Designing a nanobody against a carboxymuconolactone decarboxylase family protein

A helical surface that mixes charged and greasy side chains poses a chemical problem: a binder must shield the nonpolar groups from water without burying polar ones unpartnered. We meet that problem on a carboxymuconolactone decarboxylase family protein from Glutamicibacter arilaitensis. Every structure and binding effect here is computed; nothing has been measured.

The target: MSDRTAELINLRVSQINGCAYCLDLHARKALGASETLQRITLLRAWDECGGLFTEEECAALAIAEAATDLPNPEERIAAVASARLVLSDEQVAAIQWIAIAMNAFNRISILLRHPVKERELS

The starting nanobody: EVQLVESGGGLVQPGGSLRLSCVGSGRDVMSGAAGWYRQAPGQEPEFLARIKSDDSTHYADSVKGRFTISRDLAKSTVYLQMDYLKPEDTAVYYCNAYVRPTHRAAWGQGTQVTVSS

Modelled complex:
């Protein structure tokens, strides 16, 4: 799995959980992995963006949301079943584990009240 | 909403050919990944072929060389060309698609293919 796709998952999970520290960190990592401001800004509305995100990226984001929100069983099953049309079983498993790990890091940072530092514009 | 409709099934003799069609409601419905599956009575569904949004294809070993998947985006249609049909190919054939506007899978109702002399 590419670093770019991993950072999309990290950002989306962090948006849902409202983790400021993780949003700051992973926005920088995403830009370093060739992400664009447009895609990062629109990520919270990815399902309305047409072809701005690939079908593989949309499937990954749907899994990440399902893993984070834990919607009813029908929605969780539908997200994974739909993803299997475009992703391998190994890719689906990797996405699930990345999302689970980011949920854990979000909770730690939120509970510890990790500060966000203002950075200098160089 | 999104509907996929299979057609082109029927009765054919062994060694014959059929072309199945799967028509989606709307242009964007068939622009994502799409595929064909079949299910014979008392059997689990079997994957046959997939075409991805970049037009790359993948086939199950059981049909490789005999079946060809293709797509016509202008007609919102995915095809399965089936050649050298055998009695073992008898099943209900289903298409599916990853619907890009909704990011959800859609399935057709199925079309019966029967291969017998």
């Amino acid at each position: 799995m590419s670093d770019r796709t991993a950072e999309l998952i990290n950002l989306r999970v962090s948006q849902i959980n409202g983790c400021a520290y993780c949003l700051d960190l992973h926005a920088r990592k995403a830009l370093g992995a060739s992400e664009t401001l447009q895609r990062i800004t629109l990520l919270r509305a990815w399902d309305e963006c047409g072809g701005l995100f690939t079908e593989e990226e949309c499937a990954a984001l749907a899994i990440a949301e399902a893993a984070t929100d834990l919607p009813n069983p029908e929605e969780r099953i539908a997200a994974v079943a739909s993803a299997r049309l475009v992703l391998s079983d190994e890719q689906v498993a990797a996405i699930q584990w990345i999302a689970i790990a980011m949920n854990a890091f979000n909770r730690i940072s939120i509970l510890l009240r990790h500060p966000v530092k203002e950075r200098e514009l160089s | 909403e999104v509907q996929l409709v299979e057609s082109g099934g029927g009765l054919v003799q062994p060694g014959g050919s059929l072309r199945l069609s799967c028509v989606g409601s709307g242009r964007d419905v068939m622009s994502g990944a799409a595929g064909w599956y079949r299910q014979a009575p008392g059997q689990e569904p079997e994957f046959l072929a997939r075409i991805k949004s970049d037009d790359s294809t993948h086939y199950a070993d059981s049909v490789k060389g005999r079946f060809t998947i293709s797509r016509d985006l202008a007609k919102s249609t995915v095809y399965l060309q089936m050649d050298y049909l055998k009695p073992e190919d008898t099943a209900v054939y289903y298409c599916n698609a990853y619907v890009r506007p909704t990011h959800r899978a859609a399935w057709g109702q199925g079309t019966q293919v029967t291969v017998s002399s």

Residues are numbered sequentially along each chain, without an antibody numbering scheme. All changes are to the binder. We begin with the starting nanobody as the running best, although it has no reliable placement on the target.

Round 1. We start with G32F in CDR1, plus A97S and P101V in CDR3, none of which has known contacts. The predicted effect is negative. The binder remains unplaced, so contacts offer no explanation.

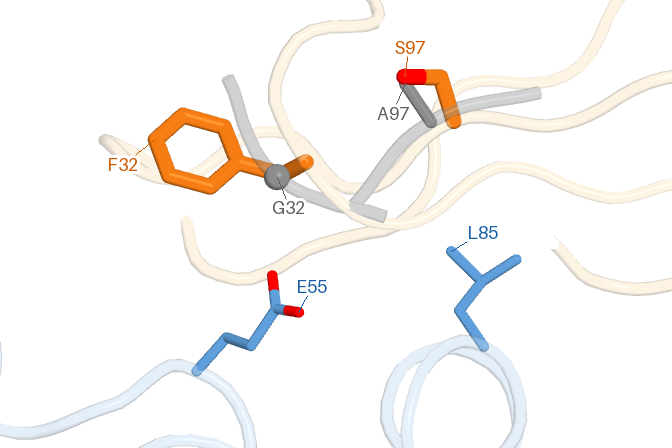
G32F and A97S with target E55 and L85; in the close-ups, old side chains are gray, new ones orange and target residues blue. In every panel, a dashed line is a polar contact in that particular model; the text follows the consensus of the predictions, so the two can differ.

Round 2. Next come A33G in CDR1, with Y98H and H103S in CDR3, again without known partners. This is a poorer predicted binder. All three side chains shrink, and no dependable pose appears.

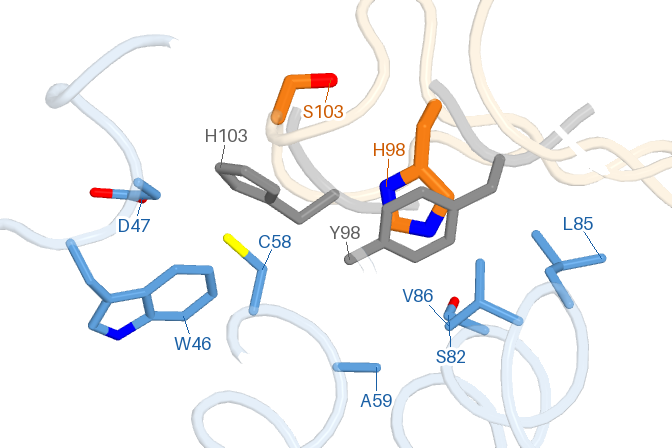
Y98H and H103S, with target residues including W46, D47 and L85.

Round 3. S53H adds a ring to CDR2, while R100K and R104K exchange CDR3 arginines for lysines. The combination is predicted to be deleterious. The charges are preserved, but the binding geometry stays uncertain.

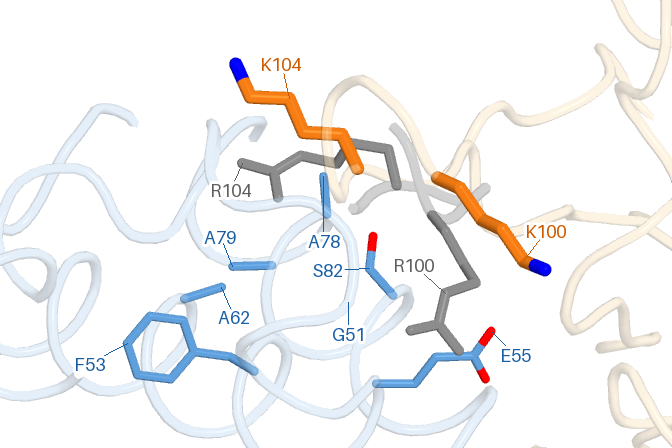
R100K and R104K, with target residues including F53, E55 and S82.

Round 4. Now each loop gets one change: A33W, S53G and A97N. The predicted effect is negative, and even with a large aromatic ring added, the binder finds no convincing position.

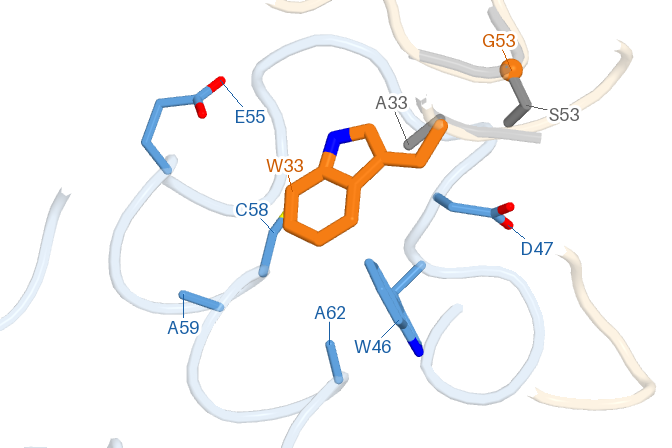
A33W and S53G, the old binder overlaid on the new pose, with target residues including W46, D47 and E55.

Round 5. A33E adds an acid, R50Y removes a positive charge from CDR2, and Y98T replaces a ring with a small polar group. We get a poorer predicted binder, with no trustworthy interface to interpret.

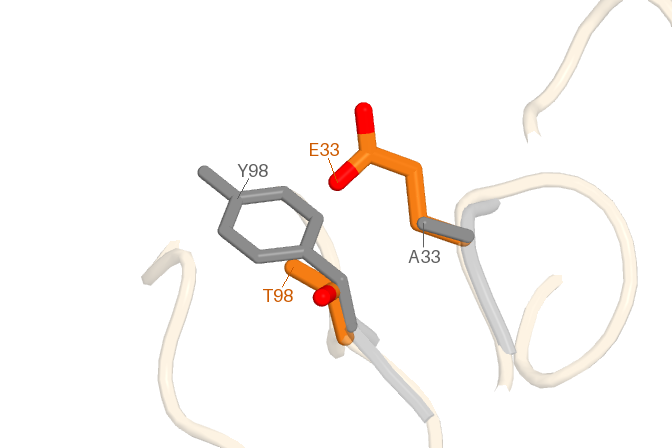
Y98T and A33E, the old binder overlaid on the new pose, with no target residue near enough to draw.

Round 6. R50H and R100H turn two arginines into histidines, and N96S shortens a CDR3 side chain. Together they are predicted to be deleterious. The pose is still unresolved, so the cause is unknown.

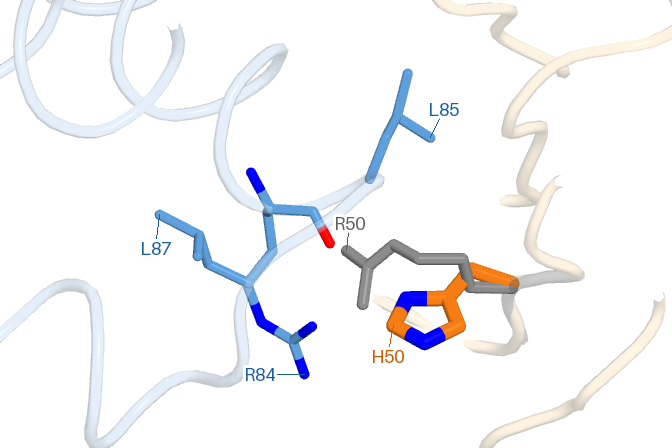
R50H, the old binder overlaid on the new pose, with target R84, L85 and L87.

Round 7. G32Y, on its own, puts an aromatic ring on a CDR1 glycine. Its predicted effect is negative. As with phenylalanine here, no reliable contacts emerge.

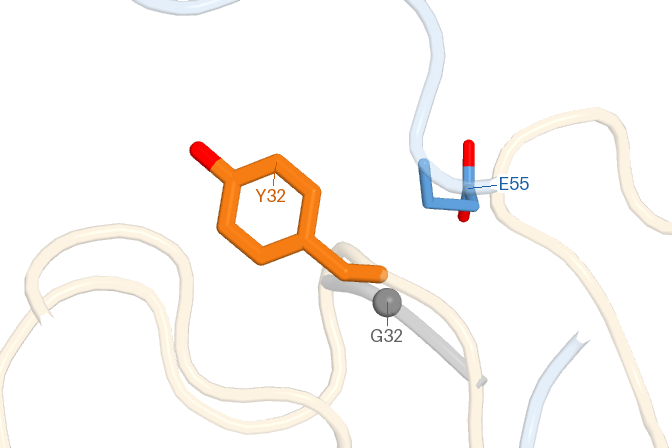
G32Y with target E55.

Round 8. Y98I replaces a CDR3 tyrosine, whose partners are unknown, with a branched hydrocarbon. The change is predicted to be beneficial, and it becomes the running best. We now have a credible pose, with binder I98 against target L85. The position probably prefers a wholly nonpolar side chain, which would fit the lack of a pose with tyrosine, histidine or threonine.

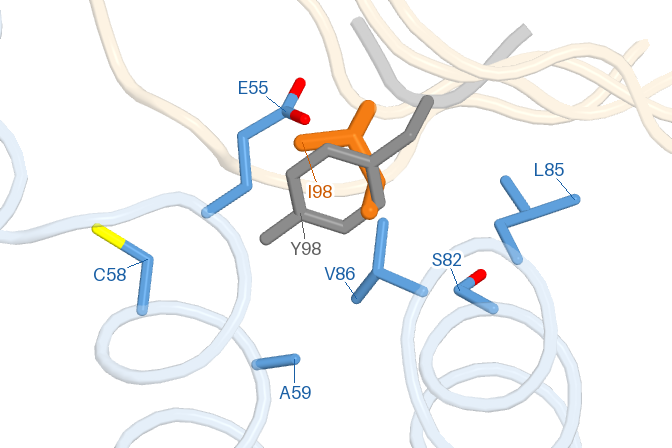
Y98I, with target residues including A59, L85 and V86.

Round 9. A34M enlarges a CDR1 residue that grazes target L85, and K52T shortens a CDR2 lysine resting on target V86. This is a poorer predicted binder, and the pose becomes unreliable. Methionine may crowd the interface, or threonine may fall short of the valine; we cannot separate the two.

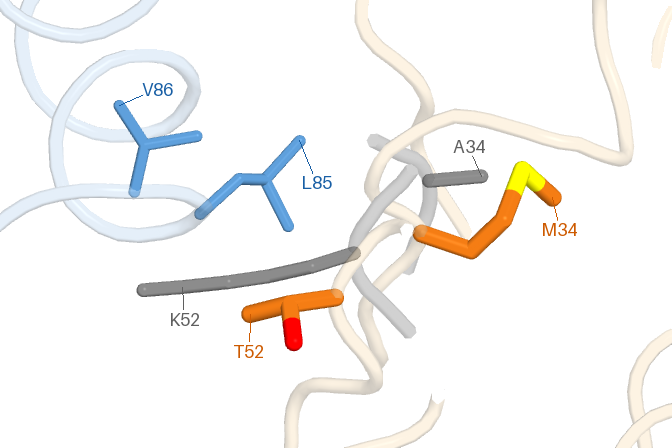
K52T and A34M with target L85 and V86.

Round 10. We try A33N and P101L. The alanine lies against target L85 and hydrogen-bonds through its backbone to target E55; the proline brushes target D47 and G50. The pair is predicted to be neutral, so the running best stands. Binder N33 bonds to target E55 and keeps the leucine contact, while binder L101 only skims target D47. Binder H103 gains contact with that aspartate, but binder S53 loses its bond to target E55. The gains and losses may simply cancel.

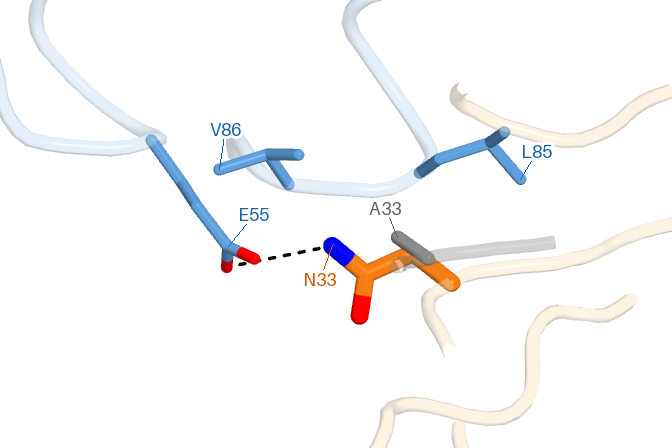
A33N with target E55, L85 and V86.

Round 11. A33S, I98G and R104N come together. The alanine and isoleucine both touch target L85; the arginine lies against target W46 and D47 and forms salt bridges with target D47 and E65. The predicted effect is negative. Binder S33 adds a hydrogen bond to target E55, but binder G98 and N104 hold no lasting contacts. The pose shifts, and binder S53, R100 and H103 lose polar links. One added bond probably cannot replace so much packing.

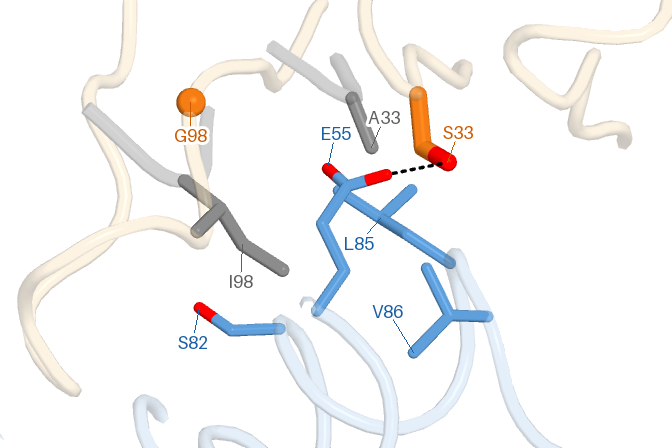
A33S and I98G with target E55, S82, L85 and V86.

Round 12. G35Y alters a CDR1 glycine that just reaches target L85. This single change is predicted to be strongly deleterious. The pose is no longer dependable, most likely because there is no room for a ring beside the target helix.

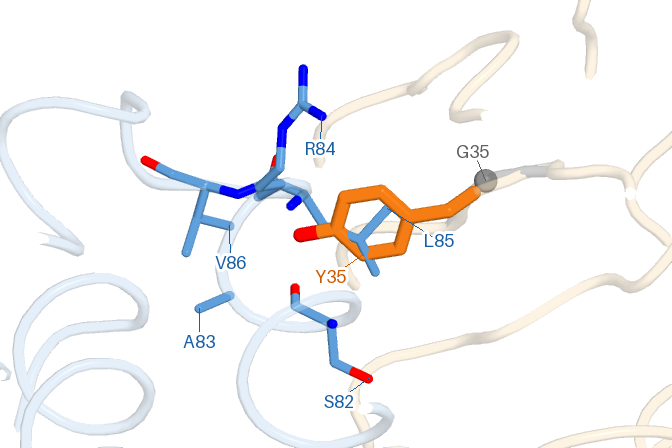
G35Y, the variant overlaid on the earlier pose, with target S82 through V86.

Round 13. Here we have G32R, I98P and R100K. The glycine grazes target E55, the isoleucine meets target L85, and the arginine forms a salt bridge with target E55. The result is a much poorer predicted binder, without a reliable pose. Proline may distort CDR3 and sacrifice packing, though either other change could contribute.

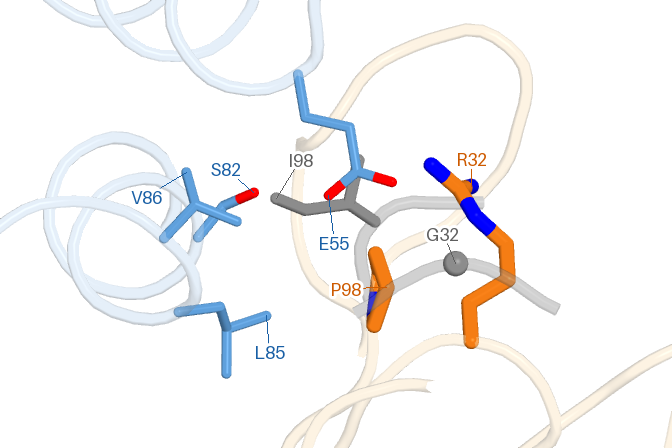
I98P and G32R with target E55, S82, L85 and V86.

Round 14. K52R, I98F and T102S alter residues that respectively touch target V86, touch target L85, and brush target W46 and D47. The predicted effect is positive, and all three enter the running best. Binder F98 spreads across target E55, A59, S82, L85 and V86. Binder R52 keeps the valine contact and bonds to the backbone of target L85, while binder S102 makes only glancing contacts. Elsewhere, binder P45 reaches target I77 and binder N96 bonds to target S82, although binder A33 loses its packing and binder S53 its hydrogen bond. A broad ring without tyrosine's hydroxyl plausibly suits this largely nonpolar patch, but the credit is shared.

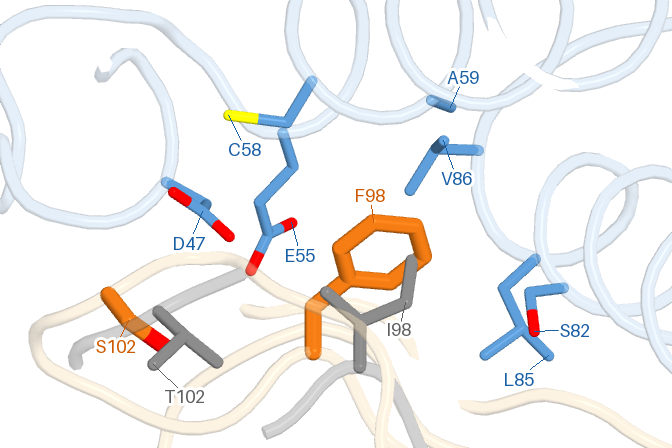
I98F and T102S, with target residues including E55, A59, S82, L85 and V86.

Round 15. V29S changes a CDR1 residue with no lasting contact, and R104M replaces the arginine that lies against target W46 and D47, salt-bridging to the latter. We obtain a much better predicted binder and carry both forward. Binder S29 stays clear of the target; binder M104 keeps both packing partners without the salt bridge. Binder A33 regains target L85, binder P101 forms a backbone-to-backbone hydrogen bond with target G51, and binder H103 settles against that glycine. A long, uncharged side chain may let CDR3 seat better, though neither change is tested alone.

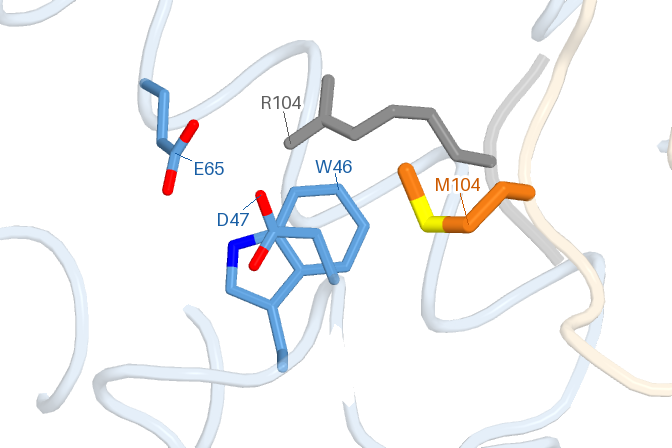
R104M with target W46, D47 and E65.

Round 16. A34V enlarges the alanine skimming target L85. N96M replaces an asparagine that hydrogen-bonds to target S82 and touches both it and L85. The pair is predicted to be deleterious. Binder V34 still makes only slight contact, while binder M96 packs more widely, on target A78, A81, S82 and L85. However, both binder position 96 and W107 lose their bonds to target S82, and binder H103 leaves target T54. Binder R50 takes over the bond to the target L85 backbone from binder R52, which now pairs with target E56. Extra packing probably fails to compensate for depriving the serine of its partners.

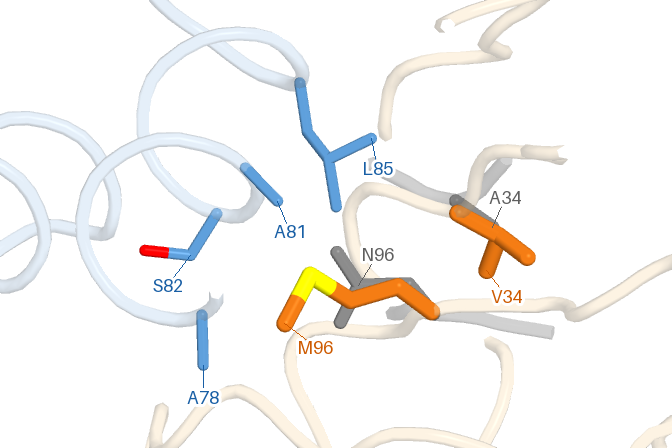
N96M and A34V with target A78, A81, S82 and L85.

Round 17. S31K in CDR1 and D55G in CDR2 alter residues without steady contacts, while R100H replaces the arginine salt-bridged to target E55. The predicted effect is positive, and the running best takes all three. Binder K31 and G55 remain unengaged, and binder H100 hydrogen-bonds to target E55. A compact donor may suffice here once the loop is seated, unlike in round 6. The other two changes could also help by making the binder more positive near an acidic surface.

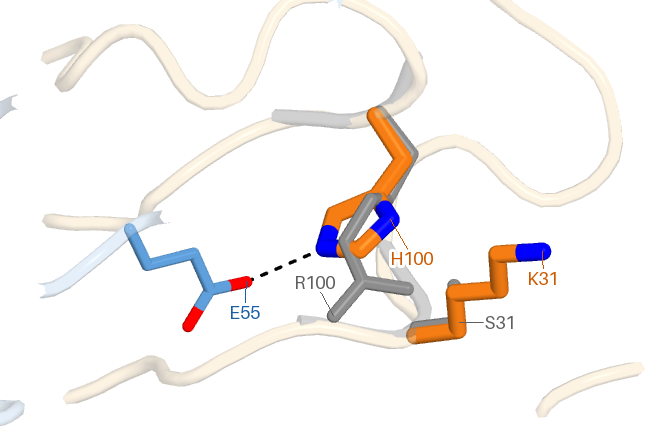
R100H and S31K with target E55.

The best design overall is the one from round 17: EVQLVESGGGLVQPGGSLRLSCVGSGRDSMKGAAGWYRQAPGQEPEFLARIRSDGSTHYADSVKGRFTISRDLAKSTVYLQMDYLKPEDTAVYYCNAFVHPSHMAAWGQGTQVTVSS

It carries V29S, S31K, K52R, D55G, Y98F, R100H, T102S and R104M. It is a far better predicted binder than the start, with a confidently modelled interface.

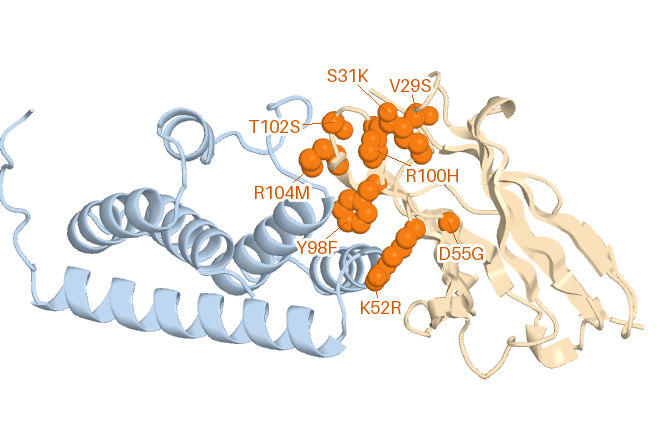
The whole final complex, target pale blue and binder pale orange, with side chains that differ from the start as orange spheres.

So what does this target want? The predictions favor a sizeable nonpolar side chain at binder position 98, with phenylalanine covering the patch around target A59, L85 and V86. Binder A33, R50 and R52 add packing on target L85 and V86, and the last also bonds to the helix backbone. From the framework, binder Y37 and W107 cover the region around target A81, while binder E44 and P45 meet target I77.

Around this core, the predictions favor well-placed hydrogen bonds: binder N96 and W107 to target S82, binder H100 and the A33 backbone to target E55, and binder P101 and H103 to the backbone of the neighboring target loop. At binder position 104, they favor methionine's long side chain against target W46 and D47, with no need for a salt bridge.

They argue against a bulky ring at binder position 35 and, less firmly because several changes came together, against glycine, proline or polar groups at binder position 98, enlarging binder A34, and trading the hydrogen bonds at target S82 for more hydrophobic contact.